Researcher: The target is a cupin from Halobacteria: MSYRKVNYEDVDQVSSAMHFLSDPLETEQVGVTVARCDPGWNSKPHDHTDNDHEEVYVLIEGEATVVVDDEPVEMETGDALWIPPESTRQIRNGDAESAFVLVSAPSIGDDEGGDDEWLLSGFAG

The starting minibinder is: RSISREMVDYVDSPEDKELFRRVYRRIKAEGGEEGERQAEEFLEAFSRYMETGDIAEFRAFLERMLQ

Modeller: All structures and binding changes here are computed predictions, not experimental observations.

Researcher: The first mutant combines S2H, E6D and M50L. Binder S2 grazes target P24, and binder M50 rests against target S15 and K44. E6, in helix 1, touches target F20 and G31 and hydrogen-bonds to S22, close to the negative D23. Do these mutations cost any predicted binding?

Modeller: No, predicted binding rises sharply, making this the running best. D6 keeps target F20 and S22 but no longer sits close to D23, so the shorter acid may ease repulsion. L50 keeps methionine's contacts, and H2 brushes target D12. No single mutation can take the credit.

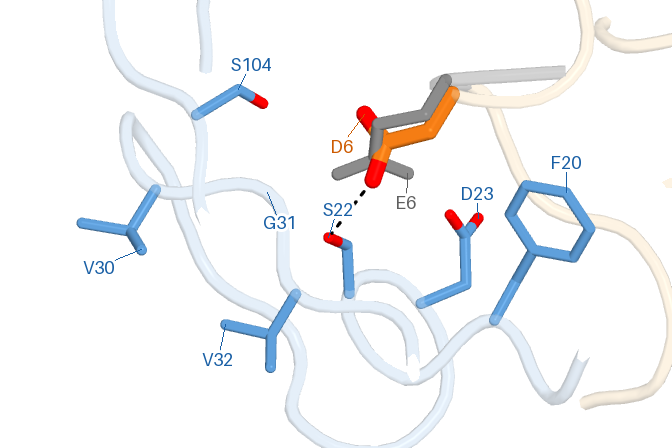
E6D, with the old side chain gray, the new one orange, and target residues including F20, S22 and D23 blue. Only one of the repeated predictions is pictured each time, with dashes for its possible hydrogen bonds; the text goes by what most predictions agree on, which may be fewer bonds.

Researcher: S4, in the binder's opening loop, touches target F20 and hydrogen-bonds to D23, while L50 in helix 3 meets target S15 and K44. What's the likely effect of S4V with L50D?

Modeller: A large predicted loss, with no reliable bound structure. Valine lacks serine's hydroxyl and aspartate lacks leucine's nonpolar surface, so either could be responsible.

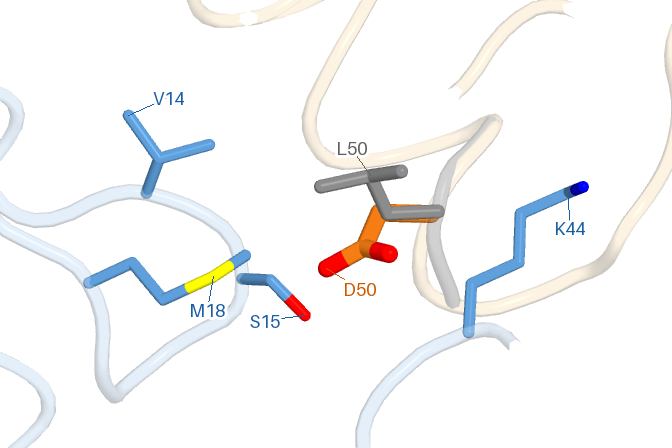
L50D laid onto the earlier pose, near target S15 and K44.

Researcher: Binder D6 and M7 both lie against target F20, and D6 bonds to target S22. Does D6E with M7D sacrifice modelled binding strength?

Modeller: Yes, modelled strength drops steeply, and the binder's placement becomes uncertain. The starting design accommodates E6, so I suspect the new charge against the aromatic ring, though M7D isn't isolated.

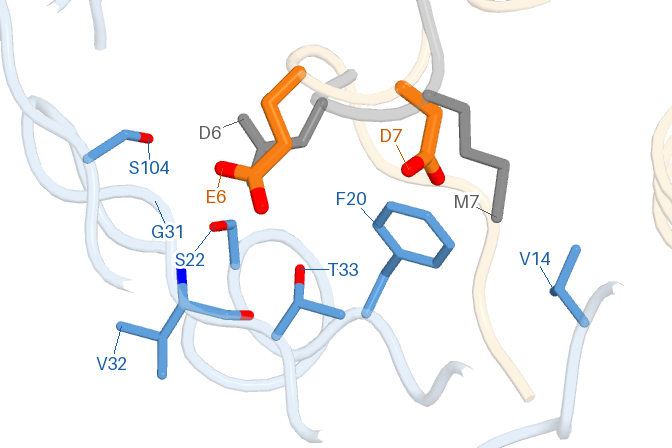
D6E and M7D laid onto the earlier pose, beside target F20 and S22.

Researcher: Binder Y10 nestles against target M18, F20 and H46, with a backbone hydrogen bond to K44. In helix 3, F46 touches target V14 and E51 touches target S15. Would Y10Q, F46R and E51A hurt the predicted grip?

Modeller: Yes, they are expected to weaken it greatly, and no trustworthy arrangement emerges. Swapping both aromatic rings for polar groups probably removes hydrophobic packing.

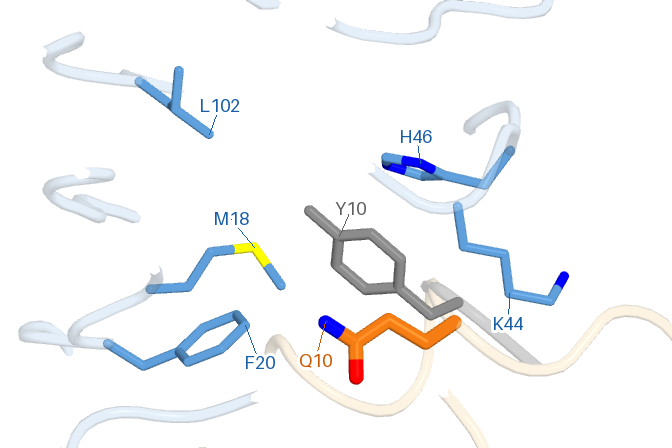
Y10Q laid onto the earlier pose, among target M18, F20 and H46.

Researcher: Binder F46 sits on target V14, and its neighbour S47 hydrogen-bonds to the backbone of target S15. Does F46W with S47H cost us any computed binding?

Modeller: Yes, much of the computed binding is lost, along with any dependable pose. These larger side chains may not fit where helix 3 meets the target loop.

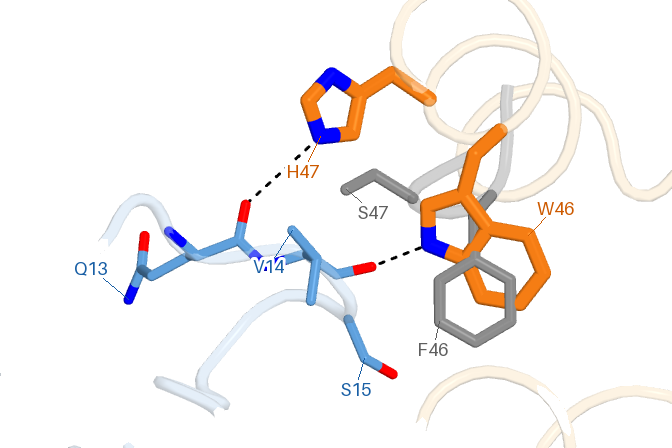
F46W and S47H beside target Q13, V14 and S15.

Researcher: What's the likely effect of E51D with M65L? Binder E51 leans on target S15, while M65 in helix 4 has no lasting target contact.

Modeller: A predicted gain, and both mutations carry forward. D51 now hydrogen-bonds to target S15, perhaps because the shorter chain positions its carboxylate better. L65 stays off the interface, though it could contribute indirectly.

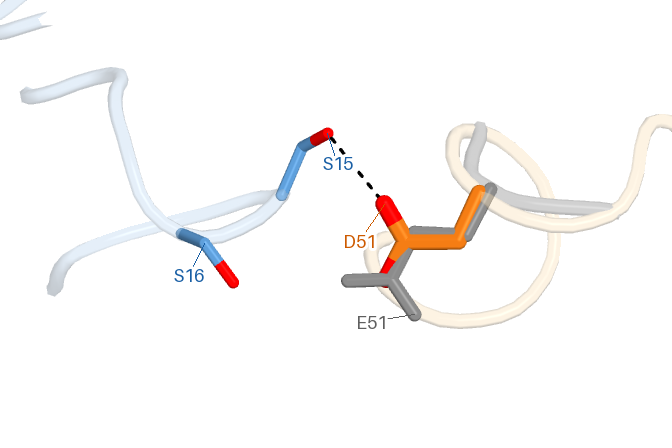
E51D beside target S15 and S16.

Researcher: Neither G35 in helix 3 nor E57 in helix 4 steadily touches the target. Does G35A with E57P sacrifice predicted strength?

Modeller: No, predicted strength improves, and this becomes the running best. Neither new residue engages the target, so contacts don't explain it. Alanine favors helices more than glycine, and proline restricts the backbone, so the fold may be steadier.

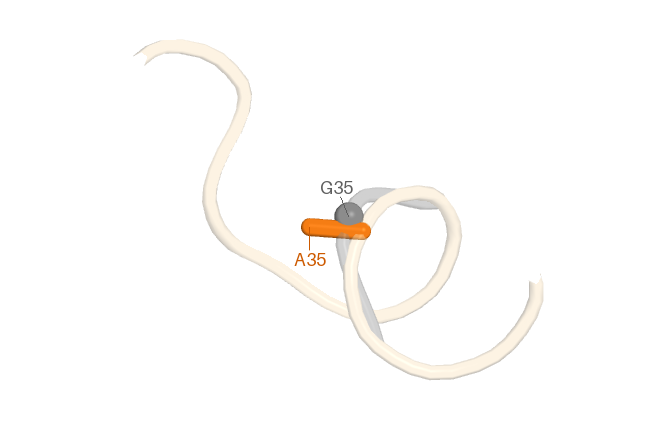
G35A, with no target residue near enough to draw.

Researcher: Binder H2 now touches target P24 and makes a backbone hydrogen bond with target D12. D9, in helix 1, meets target H48 and bonds to N51. Would H2S with D9N hurt the modelled grip?

Modeller: Yes, the modelled grip is far weaker. S2 keeps the backbone bond but trades target P24 for packing against D12, and N9 keeps aspartate's partners. Such small differences hardly explain the drop, though losing the ring or the charge may matter.

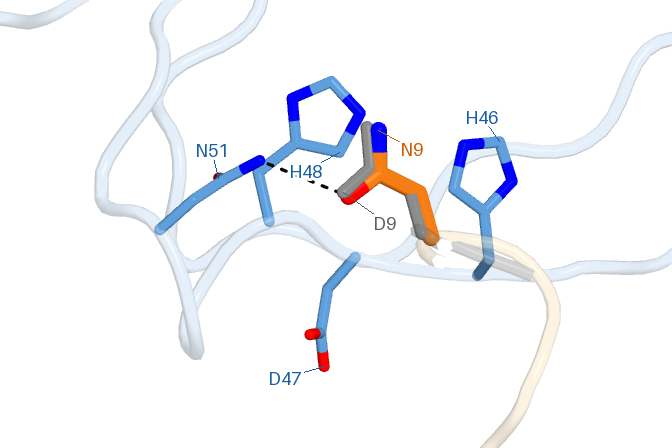
D9N near target H48 and N51.

Researcher: Binder Y10 covers target M18, F20 and H46, and L43 in helix 3 rests on target D12. Does Y10R with L43I cost anything in expected binding?

Modeller: Yes, expected binding falls heavily. R10 reaches the same partners, but I43 only skims target D12, Q13 and V14, and binder D6 loses target F20. Charged arginine is plausibly a poor substitute for a ring on that largely nonpolar patch, though looser packing at 43 may share the blame.

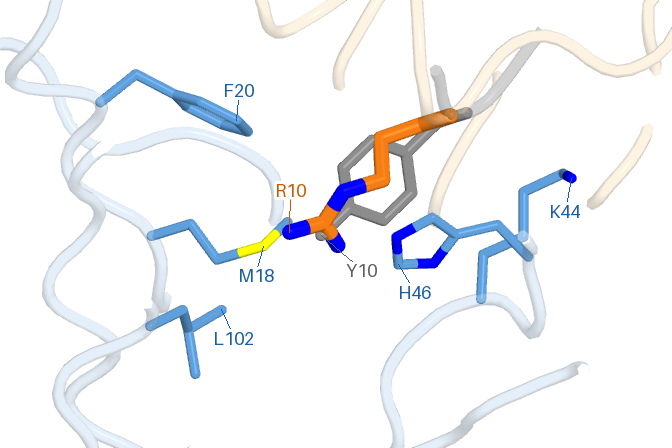
Y10R among target M18, F20, K44 and H46.

Researcher: R5, in helix 1, hydrogen-bonds to target T27 and, through its backbone, to target D23. Binder S4 holds target F20 and D23. What's the likely effect of S4P with R5D?

Modeller: Likely a large loss in computed binding. The binder shifts, leaving P4 without a steady partner and D5 against target N51. Proline removes the hydroxyl, and aspartate may be repelled by target D23.

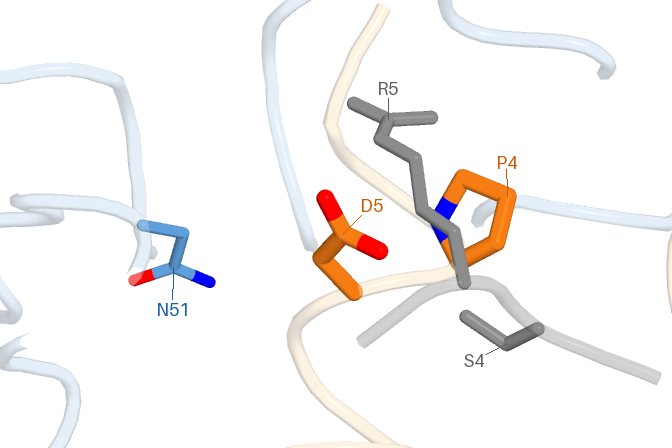
S4P and R5D near target N51, with the old binder laid onto the new pose.

Researcher: Binder H2 contacts target D12 and P24, S4 bonds to target D23, and both S4 and M7 touch target F20. Do H2W, S4Y and M7L sacrifice predicted strength?

Modeller: Yes, a great deal, according to the prediction. In a shifted pose, Y4 and L7 both reach target F20 and F123, but W2 makes only glancing contact and binder R5 loses target D23 and T27. The added bulk may push this segment out of place.

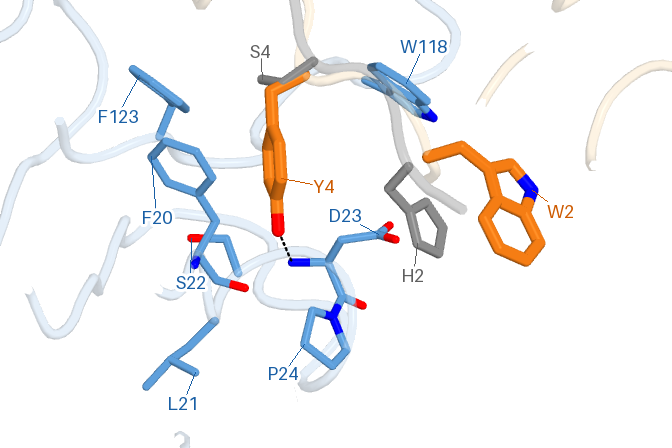
H2W and S4Y near target F20, D23 and F123, with the old binder laid onto the new pose.

Researcher: In helix 2, K17 touches target D50 and K28 forms a salt bridge with target D23. Binder Y10 sits on target M18, F20 and H46. Would Y10L, K17N and K28Y hurt the expected grip?

Modeller: Yes, it is expected to be much weaker, with no credible docking. Removing positive charges opposite target acids could explain that, as could losing the ring at 10.

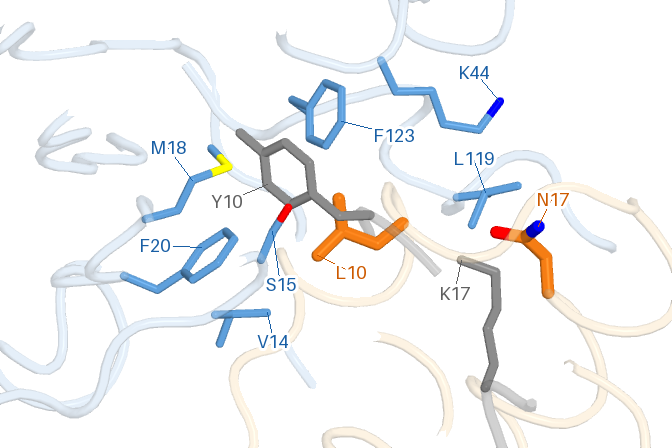
Y10L and K17N, with target residues including M18, F20 and K44.

Researcher: Binder S4 and R5 both bond to target D23, and R5 also to target T27. Does S4N with R5P cost us modelled binding?

Modeller: Yes, the modelled loss is large. N4 bonds to the backbone of target F20, but P5 merely grazes target D23. Proline has neither a backbone NH nor arginine's side-chain donors, which probably undoes the anchoring here.

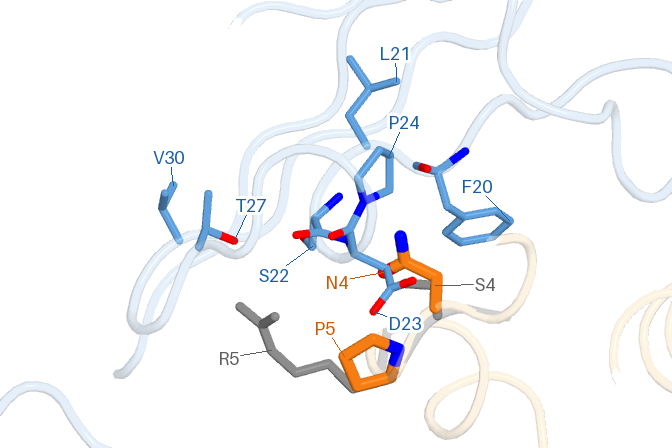
S4N and R5P beside target F20, D23 and T27.

Researcher: What's the likely effect of H2Y with Y49E? Binder H2 engages target D12 and P24, while Y49 in helix 3 lies along target K44 and hydrogen-bonds to it.

Modeller: A predicted loss, though a less severe one. Y2 touches target D23 and P24 without the bond to D12, and E49 forms a salt bridge with target K44. That charge pair may not repay the lost bonding and ring packing.

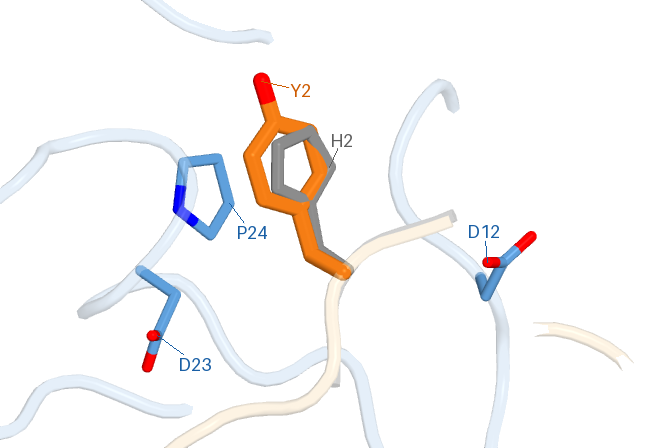
H2Y near target D12, D23 and P24.

Researcher: Binder S4 meets target F20 and D23, and binder D9 meets target H48 and N51. Does S4K with D9S sacrifice computed strength?

Modeller: Yes, computed strength falls a long way. K4 forms a salt bridge with target D23 and S9 bonds to target H48, but the binder moves, and its H2 and R5 lose their backbone bonds. Lysine may be too long for serine's place.

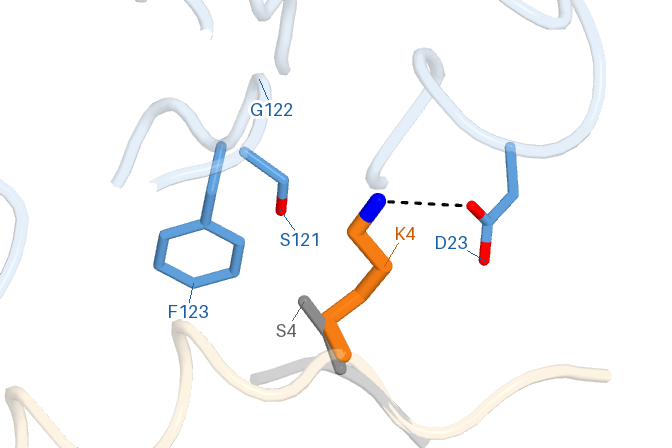
S4K near target D23 and F123, with the old binder laid onto the new pose.

Researcher: Binder D6 bonds to target S22, Y10 covers the patch around target M18, and R21 in helix 2 pairs with target D50. Would D6R, Y10R and R21M hurt the predicted grip?

Modeller: Yes, the predicted grip weakens drastically, and no pose is convincing. A reversed charge, a lost ring and a removed salt bridge could each contribute.

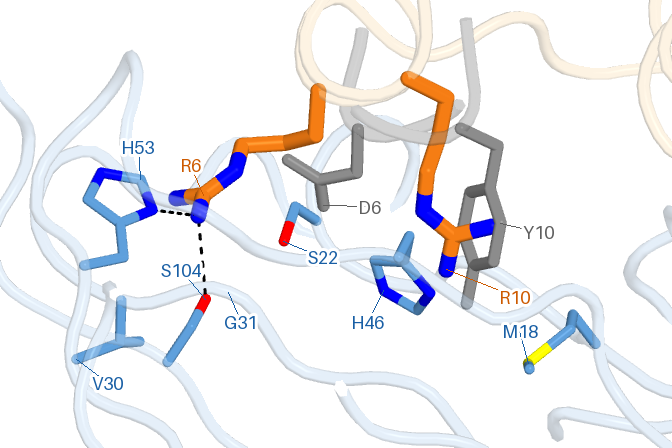
D6R and Y10R, with target residues including M18, S22 and H46.

Researcher: Binder R5 holds target D23 and T27, and binder D6 holds target F20 and S22. Does R5H with D6G cost any expected binding?

Modeller: Yes, expected binding is far lower. The binder repositions, with H5 bonding to target E117 and S121 and G6 to the backbone of target G122. These contacts apparently cannot replace the original ones, and glycine may also loosen helix 1.

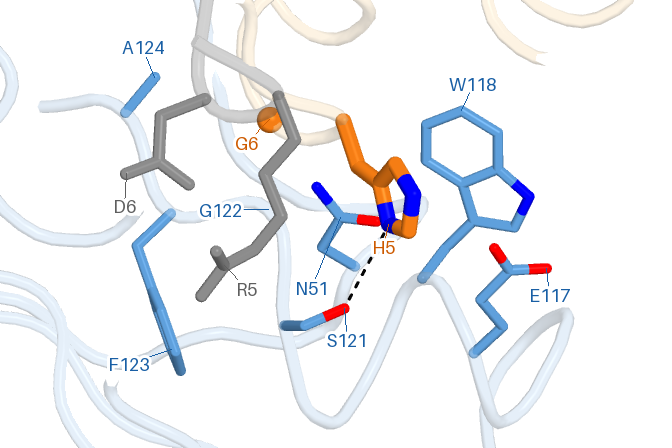
R5H and D6G near target E117, W118, S121 and G122.

Researcher: Which design comes out best overall?

Modeller: The one carrying S2H, E6D, G35A, M50L, E51D, E57P and M65L. It is predicted to bind far better than the start, with a confidently modelled interface: RHISRDMVDYVDSPEDKELFRRVYRRIKAEGGEEAERQAEEFLEAFSRYLDTGDIAPFRAFLERLLQ

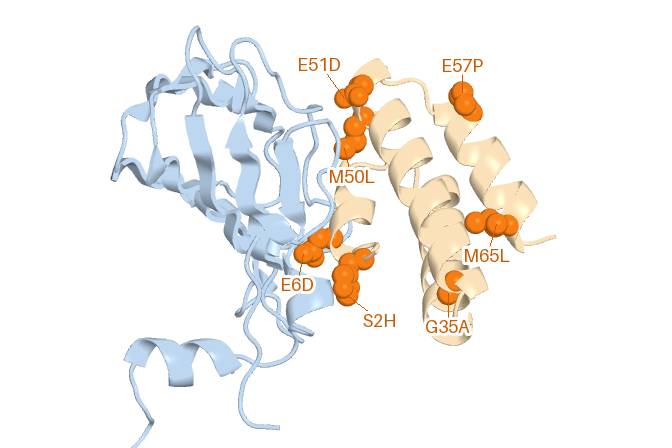
The final complex, with the target pale blue, the binder pale orange and side chains that differ from the start as orange spheres.

Researcher: What does this target want from a binder?

Modeller: The predictions favor a close fit around target F20 and D23: a small hydrogen-bonding serine at binder position 4, arginine at 5 reaching target T27, a short acid at 6, a nonpolar chain at 7 and tyrosine at 10. Histidine at 2 and aspartate at 9 round out this segment.

They also favor positive residues at binder positions 17, 21 and 28, facing target D50 and D23. Along helix 3, L43, F46, Y49 and L50 supply packing, while S47 and D51 hydrogen-bond to target S15.

Because the mutations come in groups, individual preferences remain inferences. The predictions argue against bulk or proline at 4, replacing R5 or Y10, putting charges in place of nonpolar packing, and enlarging 46 and 47 together. New contacts that come with a shifted binder consistently fail to make up for those it leaves behind.